Reading a minibinder's interface with a DNA methylase

The starting design is a helical minibinder of 70 residues that rests its second and fourth helices against the target, a DNA methylase and restriction enzyme from Actinomycetes, or possibly one domain of it.

Target sequence: MIYCLMESDPDGFAFAIIESRMFMAWQKGIGGRLKSACNFSNTVVWNNLPLPEITDDMRAQIIAAGQRILDVRKQHSGQSLADLYDPYVMPLDLRKAHEDLDKLVDRAFGAPRWFGSDDDARLQLLFADYARLTRTKERR

Starting design: SDELVRRFRELMPNPDDAQLVVSAYELLVRNGKPEEADRLLERLIEAVRGGASSDEIVELAMEEFARIVQ

A model of the two together, with the target as the first chain:
Amino acid sequence: MIYCLMESDPDGFAFAIIESRMFMAWQKGIGGRLKSACNFSNTVVWNNLPLPEITDDMRAQIIAAGQRILDVRKQHSGQSLADLYDPYVMPLDLRKAHEDLDKLVDRAFGAPRWFGSDDDARLQLLFADYARLTRTKERR
Amino acid sequence: SDELVRRFRELMPNPDDAQLVVSAYELLVRNGKPEEADRLLERLIEAVRGGASSDEIVELAMEEFARIVQ
């Protein structure tokens, strides 16, 4: 349930993180112990995500990349979101907008490289750096 | 092992914190470190029985995870 996060997200930063592959890897990793997939909302996933300290410049870039995804979606307003995100028909500009966001978010979390589709590498990073990352979480 | 995971979940007071630890455990197993993963849970079970809080268990788990994968 993403709407609770969007209500507290005035500049679109939470939206951008939630749309990233880092967030998806965390969601899939936590949900890997599935009691039920419907028991894991974006709110629960977000509250447990170990967010790093992010520079103002990096934060601004992430927000802009999230806004670009929204802008590209508007350019395809004749298609439903389900069609836009179908892997066989996803427009190339939308795919690139997501890849650009994912590179920024991977870097913001301290990844040594863009992980591409390697979600286990993302999870390893998140768990290995959890203590360091959660020190800033206490002030969110 | 599945038995260690079940026992850990029974002992943990906070099920969300237990899920975080089990997710880290499973990542170790699927990345070729099943013995290290079992030793991690054994240590955490001892800590829970010794009175460690759920937050302390998560912190210990992630510190040990980092040591295992470094």

On helix 2, the binder's Q19 and S23 hydrogen-bond to the target's backbone, L20 and L27 pack against its helices, and E26 and R30 form salt bridges with target R33 and D120. On helix 4, binder M62 and F65 lie against target F127. All structures and effects here are computed, not measured, with each effect judged by comparing predicted interfaces. Every variant is built on the baseline, the best design so far.

What happens when the binder's L27 becomes phenylalanine, L27F?

Prediction: The variant is far less likely to bind, by the model. Leucine packs against target D120, L123, Q124 and F127, but with phenylalanine the binder cannot be placed reliably. No contacts are available to explain why the ring fares badly in this sequence, and the starting design remains the baseline.

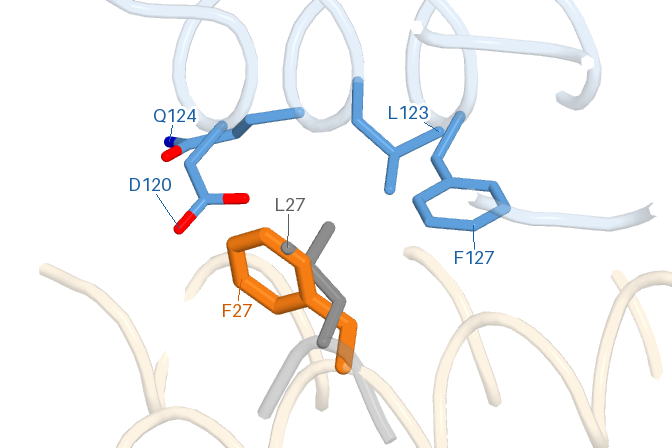
L27F beside target D120, L123, Q124 and F127, with the old side chain gray, the new one orange and the target's residues blue. These views use one predicted model apiece and draw its polar contacts as dashes; the text goes by what most predictions agree on, which may be fewer bonds.

How does the binder respond to S23P together with L27M?

Prediction: Predicted affinity falls sharply, and no dependable pose emerges. The pair replaces the serine that bonds to target G29 and the leucine beside target L123. Proline lacks a backbone amide hydrogen and may distort helix 2, but the two effects cannot be separated. Neither mutation is kept.

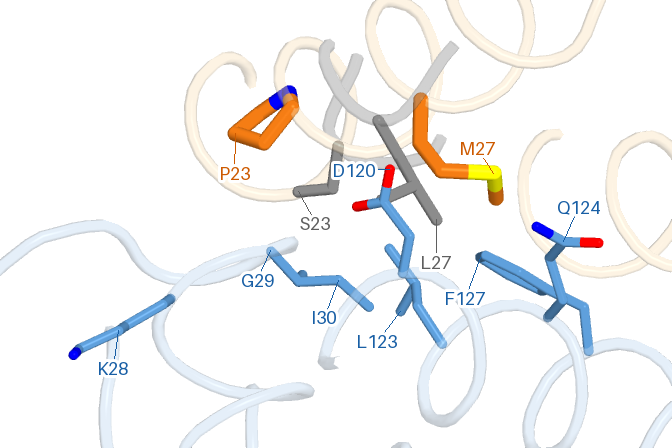
S23P and L27M near target G29, I30, L123 and F127.

What do S23A and A66V do as a pair?

Prediction: They come out ahead in the prediction and both enter the baseline. A23 gives up serine's hydrogen bond to target G29 but packs on target I30 as well as F127. V66 meets target A128, as alanine did, while binder F65 loses that contact and binder M62 reaches target A131. Better nonpolar packing may be responsible, though neither mutation can be credited alone.

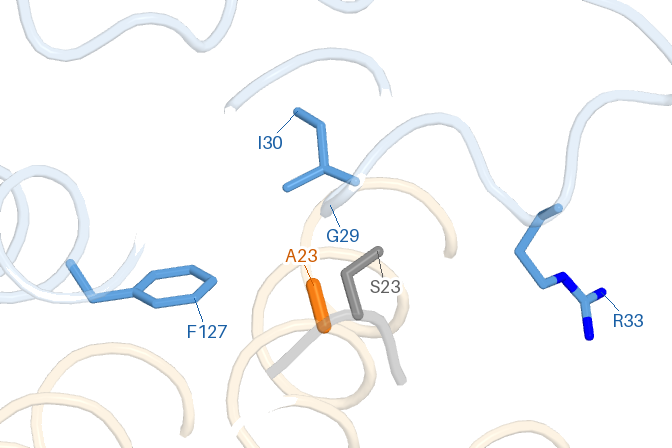
S23A among target G29, I30, R33 and F127.

With A23 and V66 in place, what does L27F do?

Prediction: This time it is expected to help, and F27 joins the baseline. The ring lies against target D120, L123 and Q124, without leucine's contact to F127. The contacts do not explain the reversal, but the two intervening mutations may seat the binder so that a ring fits. A mutation's predicted effect depends on the sequence around it.

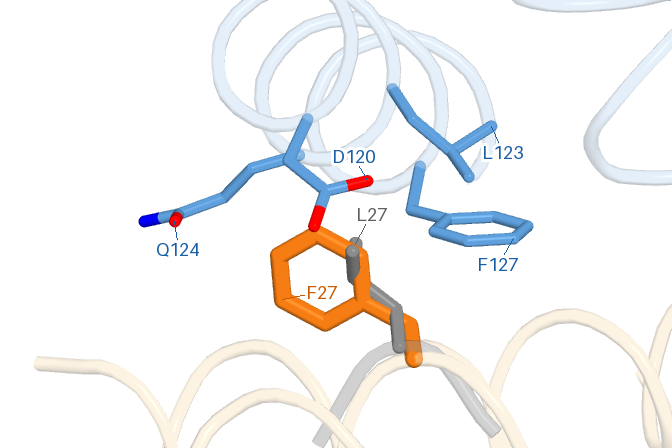
L27F against target D120, L123, Q124 and F127.

One turn farther along helix 2, what is the effect of R30F?

Prediction: It is predicted to diminish binding greatly, so R30 stays. The binder's arginine forms a salt bridge with target D120, whereas the phenylalanine variant has no trustworthy pose. An uncharged ring is probably a poor partner for that carboxylate.

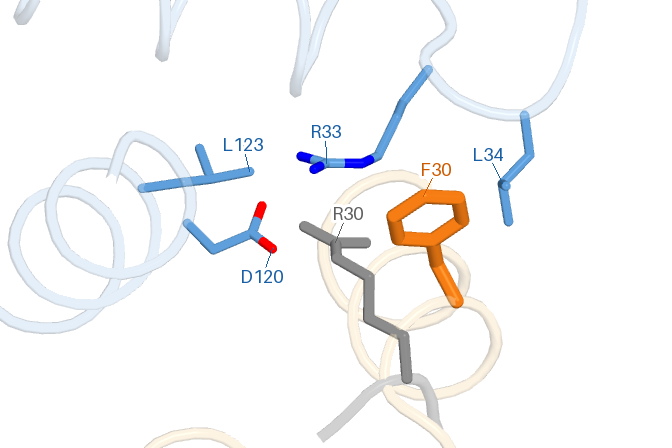
R30F near target R33, L34, D120 and L123.

How much does a single methyl group matter in A24G?

Prediction: The variant comes out far behind in the prediction and is set aside. Alanine packs on target F127, which glycine hardly reaches. Binder F27 picks up F127 and binder E63 pairs with target R135, but binder F65 leaves target Q124 and F127, and binder N31 loses its hydrogen bond to target D120. The methyl group may both fill space and steady the helix.

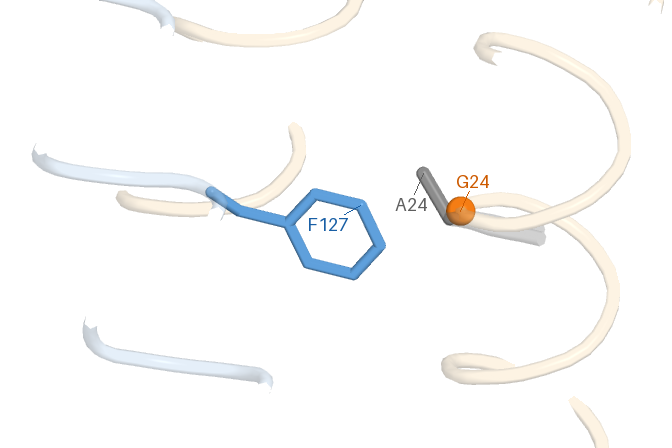
A24G next to target F127.

What follows from Q19L, which puts a nonpolar side chain in place of an amide?

Prediction: Predicted affinity falls, and Q19 is retained. Glutamine packs on target I30 and hydrogen-bonds to its backbone. Leucine keeps the packing and adds target F40 but cannot form the bond, which suggests that the extra nonpolar contact does not repay the loss.

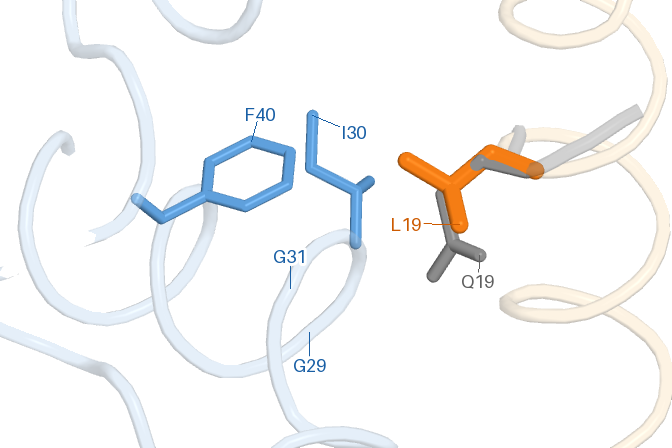
Q19L near target G29, I30, G31 and F40.

And what about Q19R at the same position?

Prediction: The variant is about as likely to bind as the baseline, by the model, so glutamine stays. Arginine still packs on target I30, and its hydrogen bond goes to the backbone of target G31 instead. Taken with leucine, this suggests that the position benefits from a donor able to reach the target's backbone.

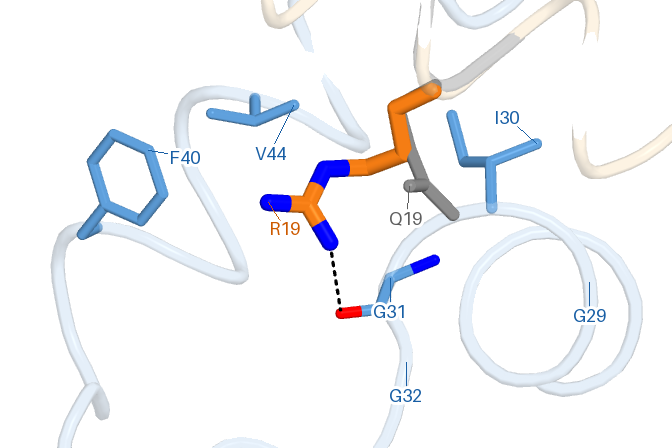
Q19R near target I30, G31, G32 and F40.

Over on helix 4, how does M62K fare?

Prediction: It is expected to hurt badly and is dropped. Methionine lies against target F127 and A131, but with lysine the model finds no convincing arrangement. The two side chains are similar in length, so the likely problem is a charge on a nonpolar patch.

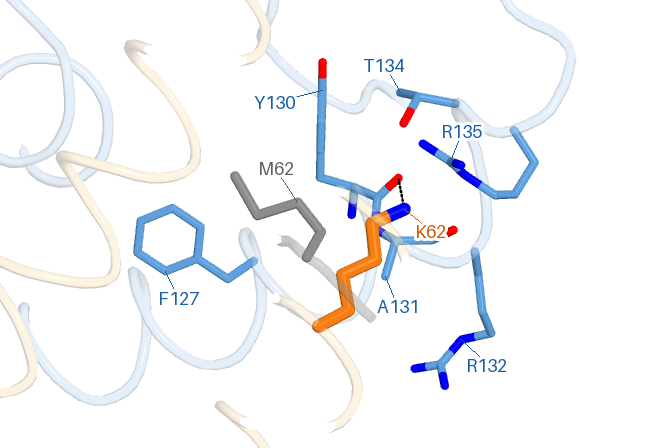
M62K near target F127, Y130, A131 and R135.

What comes of introducing two methionines, A24M and E59M?

Prediction: Predicted affinity drops steeply, the pose becomes uncertain, and the baseline stands. Binder A24 sits against target F127, while binder E59 touches target T134 and lies near the like-charged E138. Removing that repulsion seems harmless, so crowding at position 24 is a plausible cause, though the pair does not isolate it.

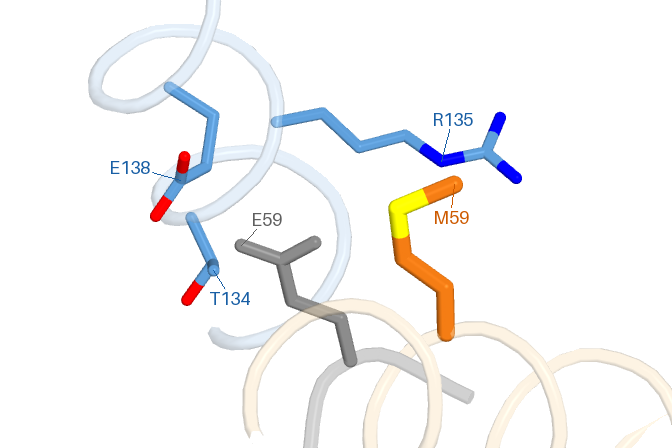
E59M near target T134, R135 and E138.

How does the interface take a ring at binder position 20, L20F?

Prediction: The variant is much less likely to bind, by the model, and L20 remains. Leucine packs on target W26, I30, N48 and Y130. Phenylalanine keeps all but N48, and binder F65 loses touch with target Q124. These modest changes do not fully explain so large a fall, although the rigid ring may shift how the binder sits.

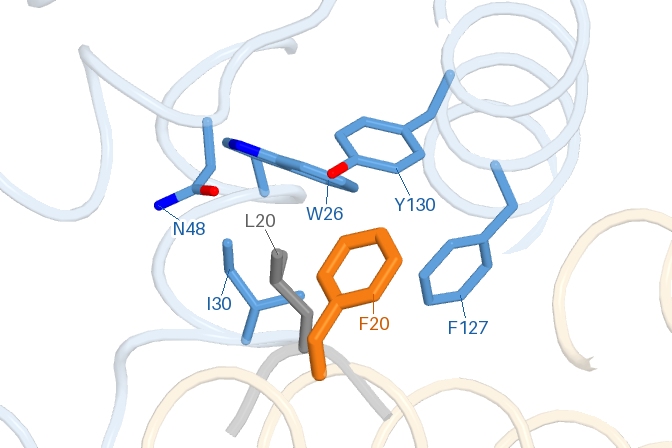
L20F among target W26, I30, N48, F127 and Y130.

What happens with D16Y and R30L, toward opposite ends of helix 2?

Prediction: The pair comes out behind in the prediction and is not kept. Tyrosine adds target F40 to aspartate's contact with V44. Leucine, however, makes no lasting contact where arginine paired with target D120, and binder N31 also loses its bond to D120. Those losses may outweigh any gain from the ring, but tyrosine's own effect is unknown.

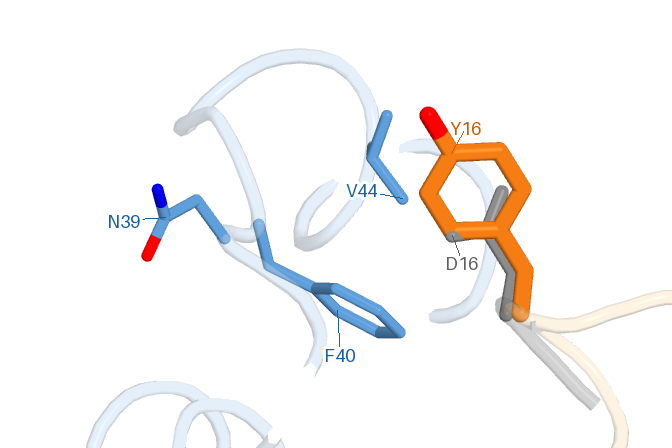
D16Y near target N39, F40 and V44.

What is the result of combining F27Y with M62A?

Prediction: Together they are predicted to diminish binding severely, and the baseline is unchanged. One adds a hydroxyl to the ring lying on target D120, L123 and Q124, and the other shortens the side chain covering target F127 and A131. Without a reliable pose, either could be responsible.

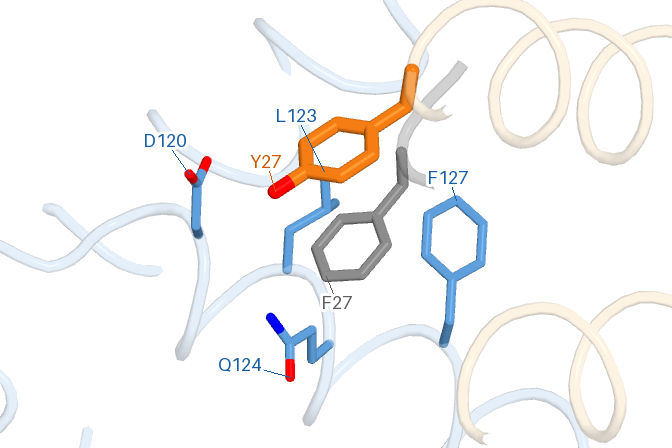
F27Y beside target D120, L123, Q124 and F127.

What does M62A do by itself?

Prediction: Predicted affinity again falls a long way, so M62 stays. Alanine still touches target A131 but no longer reaches F127. Binder F27 gains contact with F127, while binder N31 loses its bond to target D120. This mutation could account for the previous result unaided, and alongside M62K it suggests that the position needs both length and nonpolar character.

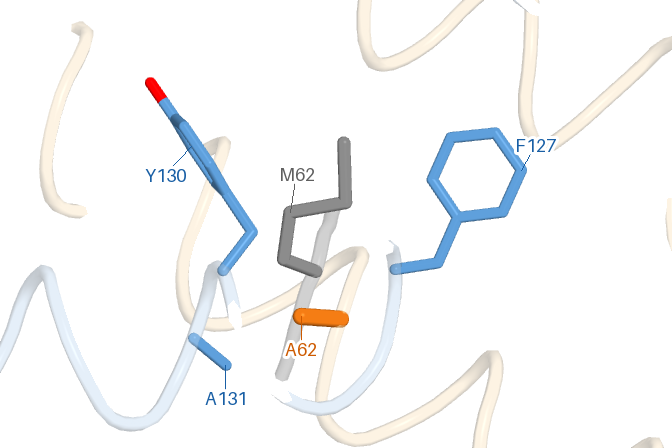
M62A near target F127, Y130 and A131.

Back near the start of helix 2, what does D16W do?

Prediction: It is predicted to boost binding, and W16 enters the baseline. Aspartate touches only target V44. Tryptophan packs on target W26, I30, F40, V44, V45 and N48 and hydrogen-bonds to Y130. The indole appears to fill a largely nonpolar pocket while offering its NH to a polar partner. Binder L20 gives up target I30 and N48 and, like binder F27, now touches target F127.

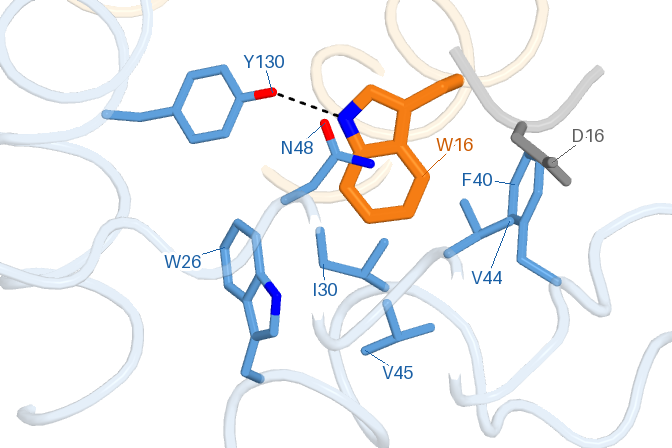
D16W among target W26, I30, F40, V44, V45, N48 and Y130.

How does this baseline respond to F27V?

Prediction: The variant is less likely to bind, by the model, and F27 is retained. Phenylalanine spans target D120, L123, Q124 and F127, whereas valine reaches only D120 and L123. The short, branched side chain probably leaves part of this surface uncovered.

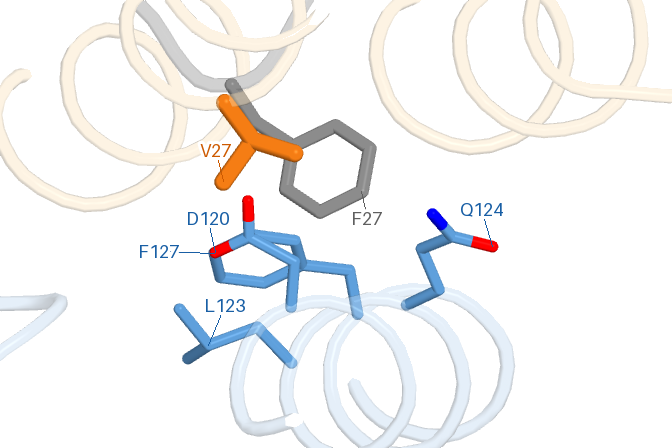
F27V beside target D120, L123, Q124 and F127.

What difference does one more carbon make in V66I?

Prediction: Predicted affinity is essentially unchanged, and V66 stays. Both side chains pack on target A128, and isoleucine finds no new partner. This spot on helix 4 seems to accept either branched residue.

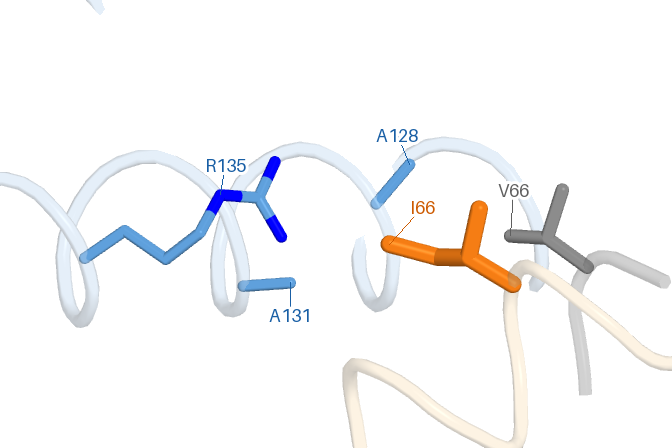
V66I near target A128, A131 and R135.

What happens when A24Q accompanies F27Y?

Prediction: The pair is expected to hurt considerably and is set aside. Glutamine touches target F127, as alanine does. Tyrosine gains a hydrogen bond to target Q124 but loses phenylalanine's contact with L123. Placing polar groups near the nonpolar L123 and F127 may be costly despite the new bond, though the cost cannot be assigned to either mutation.

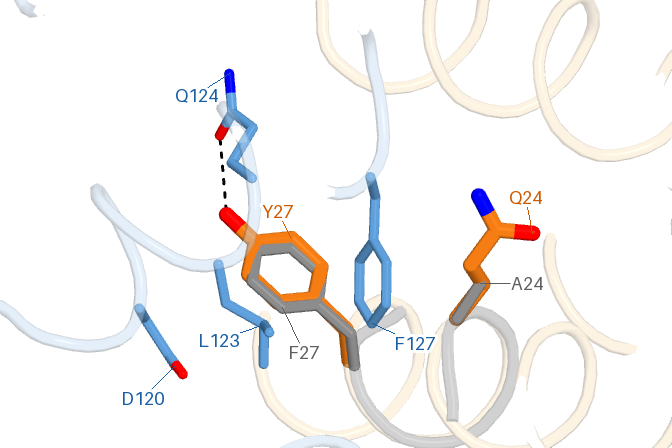
A24Q and F27Y near target D120, L123, Q124 and F127.

What if bulk moves along helix 2, through L20G and A23L?

Prediction: The variant lands far behind in the prediction, with no well-defined pose, and the baseline holds. Binder L20 packs on target W26, F127 and Y130, and binder A23 fits against target I30 and F127. Glycine may leave a cavity and loosen the helix, while leucine may crowd a tight spot, but their effects are not separated.

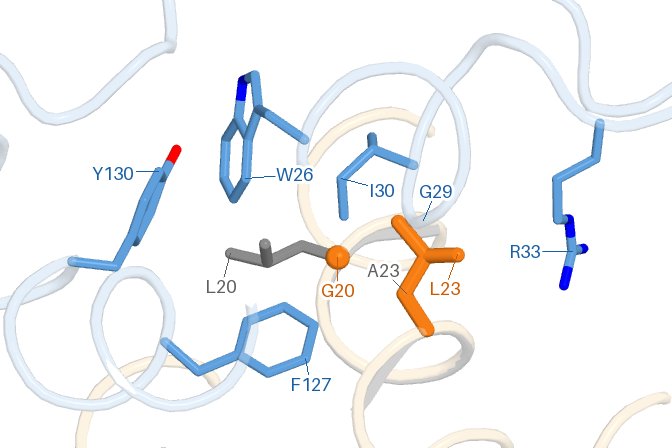
L20G and A23L laid onto the earlier design's pose, near target W26, I30, F127 and Y130.

The best design overall carries D16W, S23A, L27F and A66V. It is far more likely to bind than the starting design, by the model, and its interface is predicted with confidence.

Final design: SDELVRRFRELMPNPWDAQLVVAAYEFLVRNGKPEEADRLLERLIEAVRGGASSDEIVELAMEEFVRIVQ

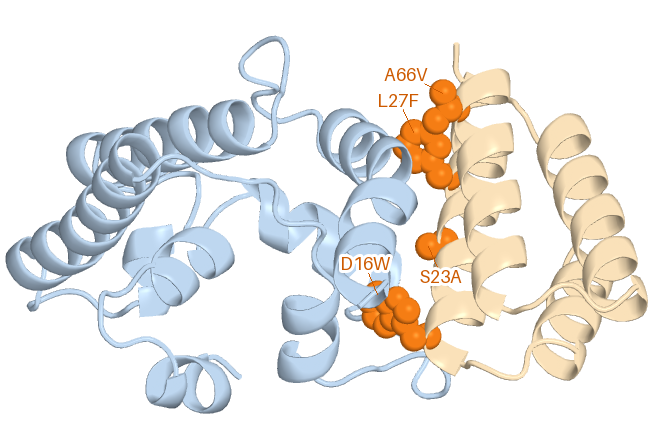
The whole final complex, with the target pale blue, the binder pale orange and the side chains that differ from the start as orange spheres.

For this target, the predictions favor a nonpolar core around its F127, built from the binder's L20, A23, A24, F27, M62 and F65. Fit matters within that core, with leucine preferred to phenylalanine at 20, alanine to glycine at 24, and methionine to alanine or lysine at 62. Phenylalanine suits position 27, though only in designs already carrying A23 and V66, and either valine or isoleucine serves at 66. Beside the core, the predictions favor tryptophan at binder position 16, filling the pocket lined by target W26, I30, F40 and V44 and bonding to Y130.

Around the edge, they favor a hydrogen-bond donor at binder position 19 for the target's backbone and arginine at 30 for target D120. The final model also retains binder N31's bond to D120 and binder E26's salt bridge with target R33. The predictions argue against making positions 19 or 30 nonpolar, putting charge into the core, or shrinking its side chains. Proline or leucine at 23, larger residues at 24 and tyrosine at 27 also call for caution, although each appears only alongside another mutation.